# Fitting a nanobody to the helical face of an anti-sigma factor antagonist

A surface that mixes exposed hydrophobic groups with flexible polar side chains poses a double problem: a binder must cover the former without stranding the latter away from water and hydrogen-bond partners. An anti-sigma factor antagonist from a Lentisphaerota bacterium presents such a surface, mostly on helices. Every structure and effect described here comes from computational prediction of the interface, not from measurement.

Target sequence: MEIITEKVGTVLKMSIKGRLVVSTTEEFKNALADAVVENQQIVLDLTEMSYIDSSGLGAMVFAQQKLSEKGGELRLAGLQPKPRIVFDITKVYRIFEIFDSVDMAIESFNSNA

Starting nanobody: QVQLVESGGGLVQPGGSLRLSCAASGSISSFFIVGWYRQAPGEQRESVASMVLVDSIEYADSVKGRFTISRDNAKNTVALQMNSLKPEDTAVYYCHASDFERRRLVQYWGQGTQVTVSS

Predicted starting complex, target first:
Amino acid sequence: MEIITEKVGTVLKMSIKGRLVVSTTEEFKNALADAVVENQQIVLDLTEMSYIDSSGLGAMVFAQQKLSEKGGELRLAGLQPKPRIVFDITKVYRIFEIFDSVDMAIESFNSNA
Amino acid sequence: QVQLVESGGGLVQPGGSLRLSCAASGSISSFFIVGWYRQAPGEQRESVASMVLVDSIEYADSVKGRFTISRDNAKNTVALQMNSLKPEDTAVYYCHASDFERRRLVQYWGQGTQVTVSS
């Protein structure tokens, strides 16, 4: 699993490549926790994420809580069909705004400004 | 409306243990996040332990290995087992539950229970 971060204006883009499973989720949780400390606007680029389990989803939900508490938000982009099934089962669509593309997600923070 | 009620606080010596319990008036299994926060005098409220979704657990670094969060959906309770207590753990401990309503965070808090660690 590979994590790449890039600041685009006030938005931190975090790109995930590969599988978010128990063996790799701790790295993701630490990266996301660090991002939440320094940023209020985060986009997760899920375009190359092929699988996610409940521990990866839990990390995302926890990050959204922390961001919400300080007026920020985590927005998602490029969720693929297979991982989407897990999002449906867990009902986490109630939590996240999900965009077809990274550019749309990043731009969505500008329309709120 | 959900009400959360804590119990189990008190005075304990350093190295001692306490078990906090939180009873919920509604179904605790319907919340995305349940957990415990604490606030010491003059400090901000901080997360101590959280249970996210089904089984994703997060602990503050300062309590890892000493505190254990658990829940009992049948009894509609959340517990915090606190071992090897230190004076710096002295605080009011709050039960907490969160949900999201149309992507907005909705939080519920208990009244708090005092934990004092002193010789």

Residues are numbered sequentially along each chain, not by an antibody scheme. The nanobody's CDR2 loop lies over target Gly58, Val61 and Phe62, while CDR1 and CDR3 reach target Gln65, Arg94 and Ile95. Each trial mutates the best design so far, called the template, and is compared with it.

## The loops across the helices

Trial 1 combines F32L and I33F in CDR1 with F100H in CDR3. Phe32 rests on target Arg94 and Ile95, and Ile33 on target Val61 and Gln65. Phe100 touches target Gln64 and Ile95 and makes a backbone hydrogen bond to Arg94. The combination is predicted to be severely damaging. The nanobody can no longer be placed reliably, so contacts cannot show which mutation is responsible.

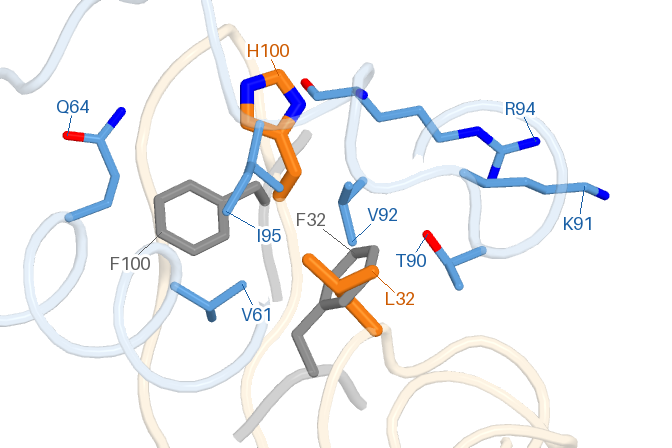
F100H and F32L near target Gln64, Arg94 and Ile95, with old side chains gray, new ones orange and target residues blue. In every panel, a dashed line is a polar contact in that particular model; a bond that most other predictions lack is treated as absent in the text.

Trial 2 makes E58F in CDR2, where Glu58 touches target Phe62 and forms a salt bridge with Lys29. This mutation is expected to help, and it enters the template. The new ring lies against target Lys29, Gly58, Ala59 and Phe62, and binder Ser56 gains a hydrogen bond to the backbone of target Ser54. Glycine and alanine leave a helix surface exposed, and covering it is probably worth more than a salt bridge that competes with water.

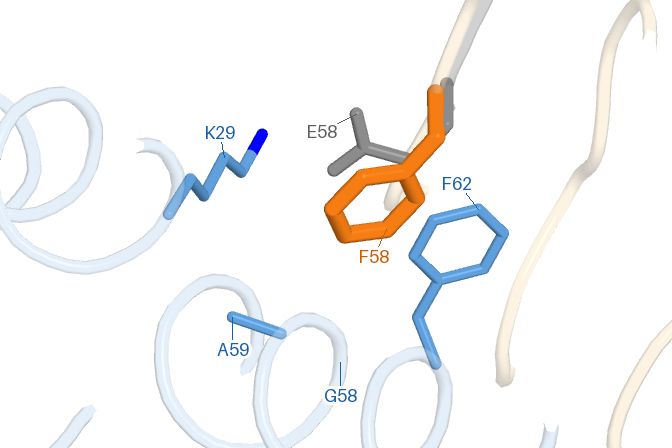
E58F beside target Lys29, Gly58, Ala59 and Phe62.

Trial 3 joins S56T, at that hydrogen-bonding serine, to L105F and Q107Y in CDR3. Leu105 contacts target Gln65 and Ser68, while Gln107 only grazes target Gln65 and Glu69. Together they are expected to hurt. Thr56 adds contact with target Ser55 and Gly58, Phe105 reaches target Gln64 and Ile95, and Tyr107 hydrogen-bonds to target Gln65 and Glu69. However, binder Arg103 loses its backbone bond to target Arg94 and its contact with Ile95, which may offset these gains.

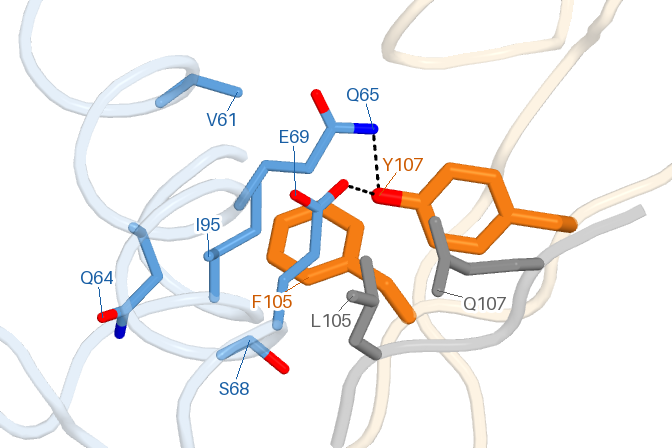
L105F and Q107Y with target Gln64, Gln65, Ser68, Glu69 and Ile95.

## Around target Val61 and Phe62

Trial 4 introduces V52A, L53F, S98T and L105F. In CDR2, Val52 covers target Gly58, Val61 and Phe62, and Leu53 covers target Leu57, Gly58, Val61 and Val92. In CDR3, Ser98 hydrogen-bonds to target Gln65, which binder Leu105 also touches. The set is predicted to be highly damaging. Ala52 retains only target Phe62, Phe53 retains only target Val92, and the nanobody shifts, breaking the bonds from its framework Tyr37 to target Lys66 and Glu69. Shrinking one side chain while enlarging its neighbor plausibly spoils the fit.

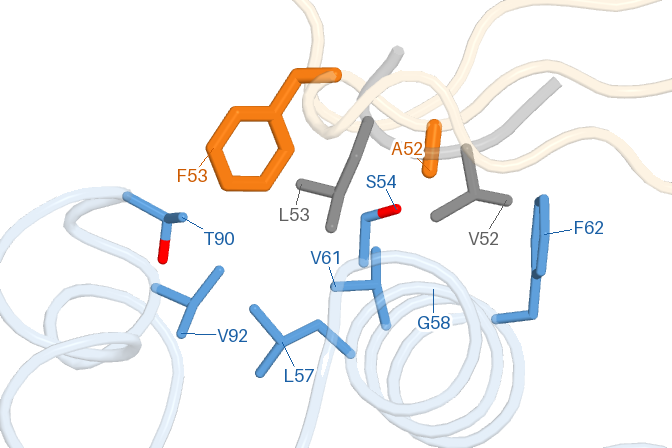
L53F and V52A among target Leu57, Gly58, Val61, Phe62 and Val92.

Trial 5 changes the same CDR2 pair with V52I and L53G, adding F32L and R103I. In this template Phe32 touches target Ile95. Arg103 pairs backbones with target Arg94, lies along target Ile95 through Glu97, and forms a salt bridge with Glu97. These mutations are expected to hurt greatly. Gly53 makes no lasting contact, Ile103 keeps only target Ile95, Ile52 loses target Gly58, and Leu32 moves to target Val61. Lost hydrophobic cover and lost charge pairing could both contribute.

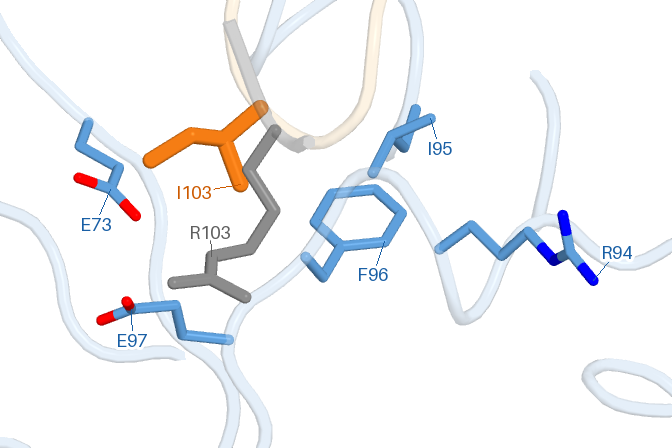
R103I next to target Arg94, Ile95, Phe96 and Glu97.

Trial 6 brings F32D, I33N, D55L and F58Y. Phe32 and Ile33 shield target Ile95 and Val61 respectively, Asp55 skims target Ser54, and Phe58 covers the patch around target Ala59. The result is predicted to be damaging. Asp32 forms a salt bridge with target Arg94, Asn33 hydrogen-bonds to target Gln65, and Tyr58 bonds to the backbone of target Ala59, while Leu55 finds no steady partner. The new polar bonds may not repay the loss of CDR1's nonpolar packing.

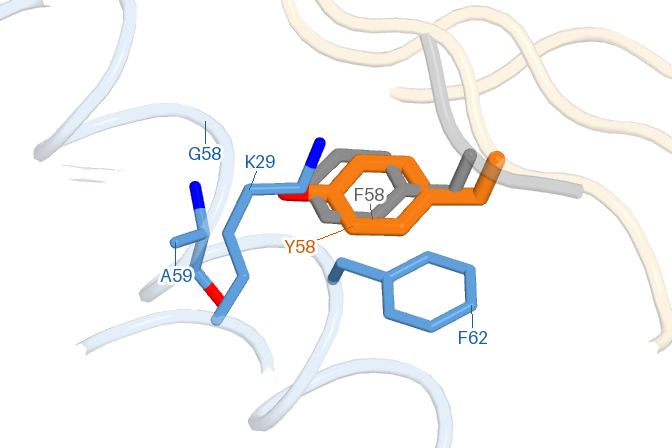
F58Y with target Lys29, Gly58, Ala59 and Phe62.

## The CDR2 and CDR3 flanks

Trial 7 makes S56T alone, at the serine bonded to the backbone of target Ser54. It is predicted to be tolerated, with no clear gain, so the template keeps serine. Threonine preserves the bond and adds contact with target Gly58, but its extra methyl group apparently matters little.

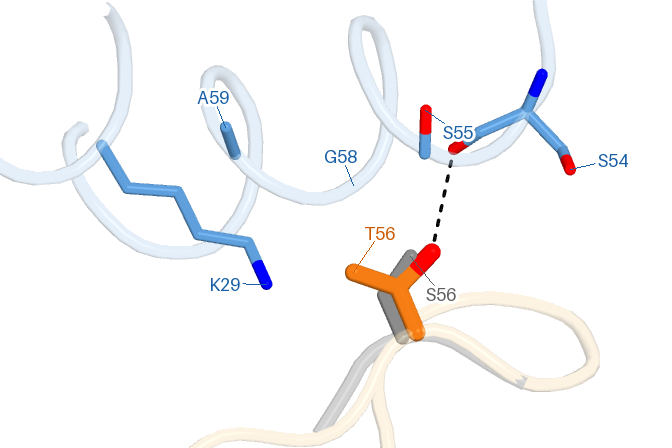
S56T near target Ser54, Ser55 and Gly58.

Trial 8 combines I57Y, F58S and L105Q. Ile57 only brushes target Lys29, whereas Phe58 spans target Lys29, Gly58, Ala59 and Phe62, and Leu105 meets target Gln65 and Ser68. The trio is expected to hurt badly. No dependable binding arrangement emerges, though removal of the ring gained in trial 2 is a reasonable suspect.

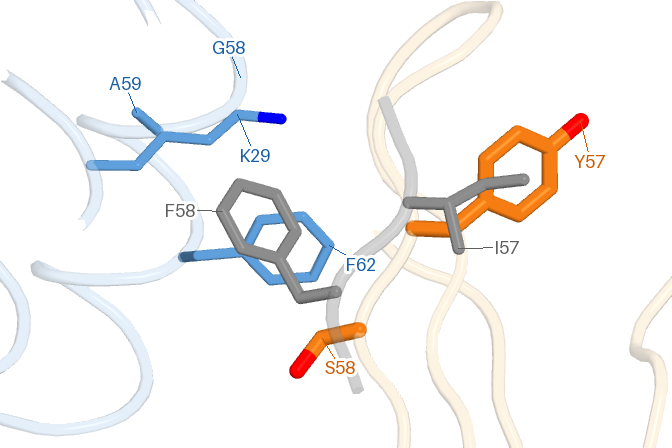
F58S and I57Y beside target Lys29, Gly58, Ala59 and Phe62.

Trial 9 applies S56T, L105F and Q107P, changing the serine by target Ser54 and the CDR3 residues by target Gln65. This set is predicted to be damaging. Thr56 keeps its bond, Phe105 extends to target Val61, Gln64 and Ile95, and Pro107 makes no stable contact. Binder Arg103 loses the same contacts as in trial 3, so that disturbance does not require tyrosine at 107.

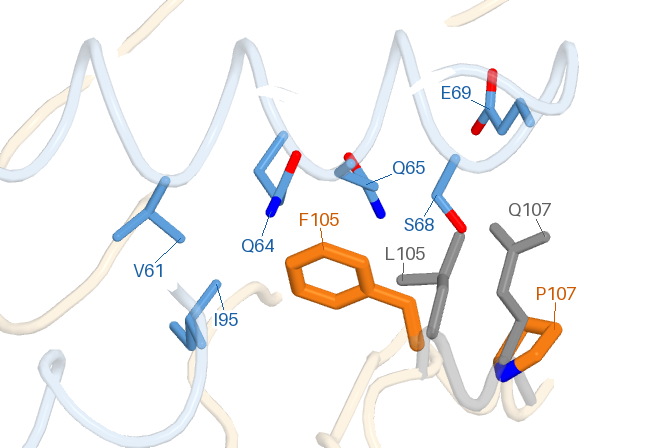
L105F and Q107P with target Val61, Gln64, Gln65, Glu69 and Ile95.

Trial 10 isolates Q107Y, replacing the glutamine that lightly touches target Gln65 and Glu69. By itself, it is expected to hurt. Tyrosine lies against both residues and hydrogen-bonds to them, yet the backbone bond between binder Arg103 and target Arg94 disappears. A local gain may thus carry a cost elsewhere in the loop.

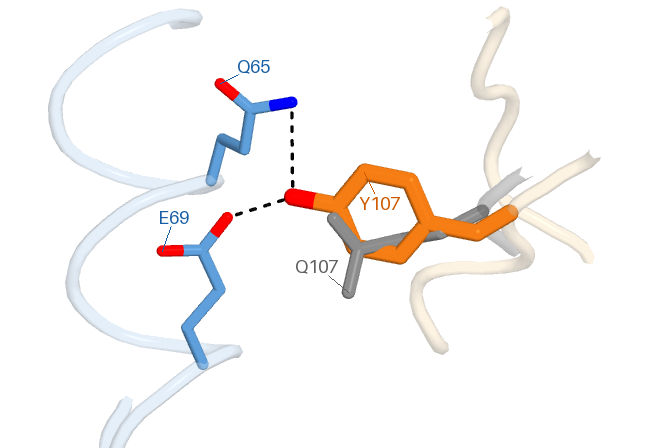
Q107Y facing target Gln65 and Glu69.

Trial 11 makes I28L, I57T, L105F and Q107Y. Ile28 in CDR1 has no steady partner, Ile57 skims target Lys29, and Leu105 and Gln107 lie by target Gln65. The combination is predicted to be advantageous, and all four mutations join the template. Thr57 makes a backbone hydrogen bond to target Lys29, Phe105 covers target Gln64, Gln65 and Ser68, and Tyr107 bonds to target Gln65 and Glu69. Leu28 stays out of contact, while binder Phe32 gains target Val92.

Binder Arg103 again loses its backbone bond, so that loss alone cannot decide the outcome. The contrast with trial 3 suggests that I28L, I57T or both provide a better setting for the aromatic pair.

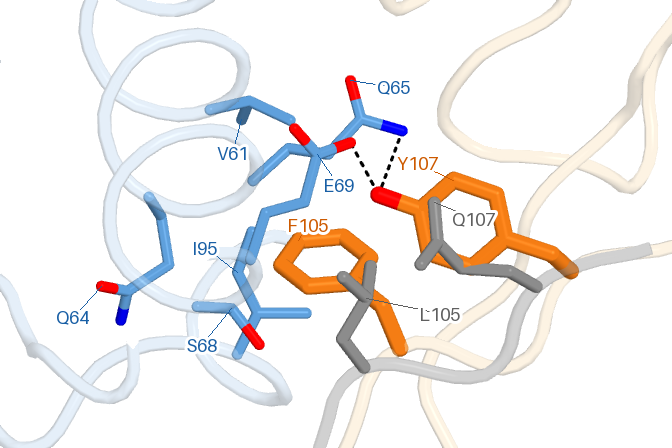
L105F and Q107Y alongside target Gln64, Gln65, Ser68 and Glu69.

Trial 12 makes T57E, at the threonine whose backbone bonds to target Lys29. The mutation is predicted to be tolerated, and the template keeps Thr57. Glu57 hardly contacts the lysine despite their opposite charges. Since the bond goes without evident cost, it is unlikely to explain trial 11 alone.

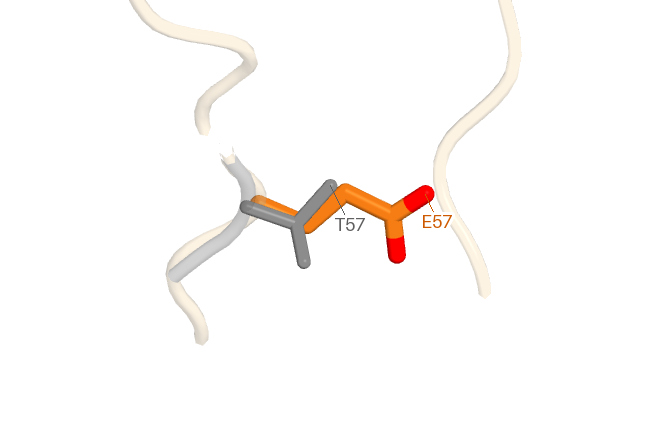
T57E, with no target residue close enough to be drawn.

Trial 13 combines I33V, D55A, D99N and Y107M. Ile33 touches target Val61 and Gln65, Asp55 grazes target Ser54, Asp99 forms a salt bridge with target Arg94, and Tyr107 bonds to target Gln65 and Glu69. The group is expected to hurt. Val33 falls short of target Val61, Ala55 and Asn99 lack steady contacts, and Met107 makes only glancing ones. Binder Phe32 also loses contact with target Arg94, and Phe100 loses its bond to it, so a loosened hold on that arginine is one plausible cause.

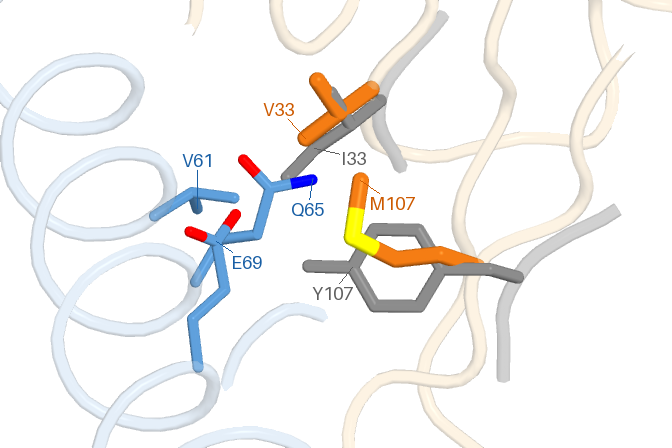
Y107M and I33V near target Val61, Gln65 and Glu69.

## Rings against the helix

Trial 14 makes F58V, replacing the ring over target Lys29, Gly58, Ala59 and Phe62. This single mutation is predicted to be severely damaging. Valine reaches only target Phe62, and binder Leu53 loses target Gly58. Hydrophobicity alone seems insufficient here, as the patch appears to need a broad side chain.

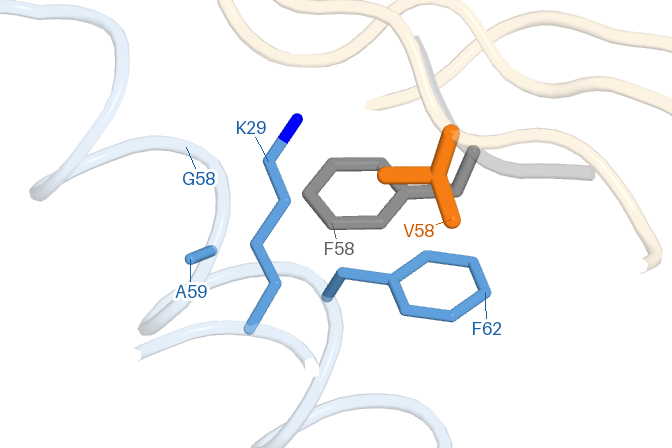
F58V against target Lys29, Gly58, Ala59 and Phe62.

Trial 15, F105Y, adds a hydroxyl to the ring lying on target Gln64, Gln65 and Ser68. It is expected to hurt greatly. Tyr105 keeps those contacts and hydrogen-bonds to the backbone of target Val61, but binder Tyr107 loses its bond to target Gln65. Burying the hydroxyl may be costly, although the contacts do not fully explain so large an effect.

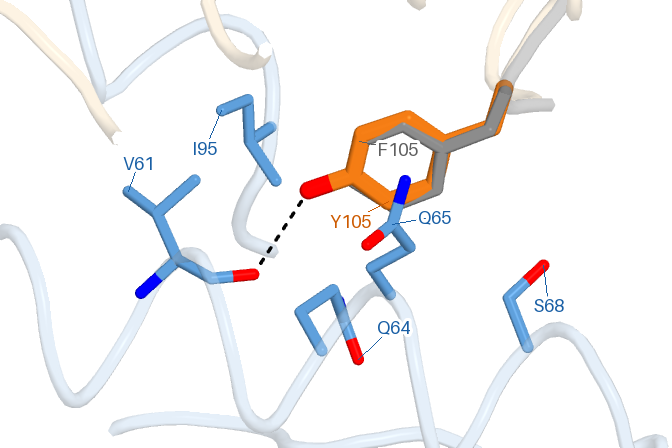
F105Y among target Val61, Gln64, Gln65 and Ser68.

## CDR1 and the surroundings of target Gln65

Trial 16 introduces F32L, S98D and Y107I. Phe32 now contacts target Lys91, Val92, Arg94 and Ile95. Ser98 and Tyr107 hydrogen-bond to target Gln65, and Tyr107 also to target Glu69. The set is predicted to be tolerated but is not carried forward. All three new side chains make only faint contact, so the contacts do not explain the unchanged outcome. It does caution against blaming F32L alone for trials 1 and 5.

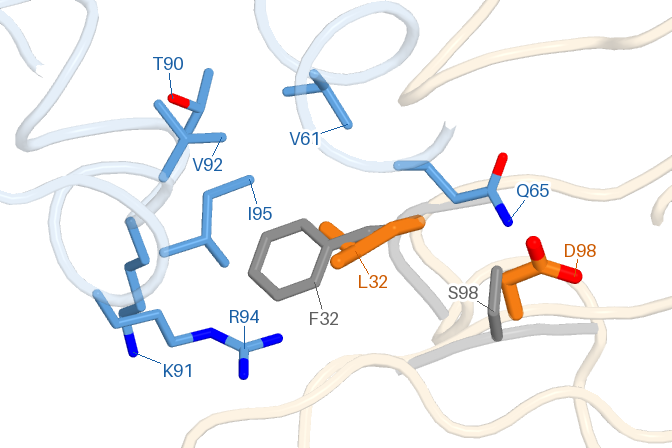
F32L and S98D with target Gln65, Lys91, Val92, Arg94 and Ile95.

Trial 17 combines S30R and F31Y, at CDR1 positions without steady target contact, with S98T, at the serine bonded to target Gln65. These mutations are expected to help, and the template takes all three. Arg30 and Tyr31 remain out of contact, Thr98 only brushes target Gln65, and the binder's framework Ser47 gains a hydrogen bond to target Lys66. An indirect adjustment of the nanobody's seating is possible, but no single mutation can be credited.

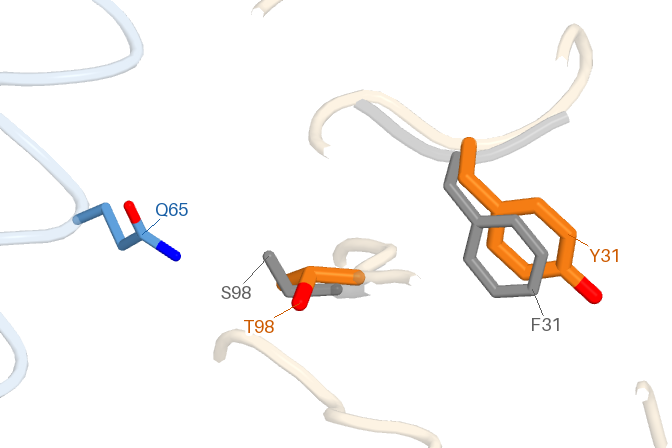
S98T and F31Y, shown with target Gln65.

## The whole interface

The design from trial 17 is the best overall, with a confidently modelled interface that is predicted to be far better than the starting one. It carries I28L, S30R, F31Y, I57T, E58F, S98T, L105F and Q107Y.

Final nanobody: QVQLVESGGGLVQPGGSLRLSCAASGSLSRYFIVGWYRQAPGEQRESVASMVLVDSTFYADSVKGRFTISRDNAKNTVALQMNSLKPEDTAVYYCHATDFERRRFVYYWGQGTQVTVSS

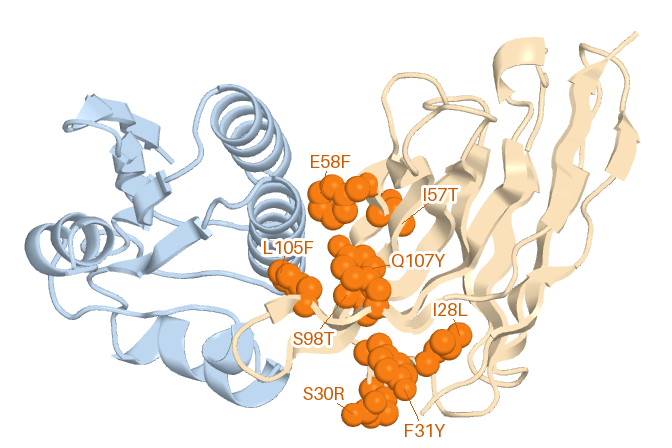
The whole final complex, with the target pale blue, the binder pale orange and side chains that differ from the start as orange spheres.

The predictions most clearly favor phenylalanine at binder position 58, spread over target Lys29, Gly58, Ala59 and Phe62. Combined mutations also support keeping the binder's aliphatic Ile33, Val52 and Leu53 around target Val61, and its Asp99, Phe100 and Arg103 along target Arg94, Ile95 and Glu97. Framework Tyr37 and Ser47 supply hydrogen bonds to target Lys66. Binder Phe105 and Tyr107 suit the surface around target Gln65, but are favored only in company with other mutations, while binder positions 32, 56, 57 and 98 allow some variation.

The predictions argue against a small side chain at binder position 58, tyrosine in place of Phe105, and combinations that strip hydrophobic cover from the helix. They favor close nonpolar packing on this target more consistently than added hydrogen bonds.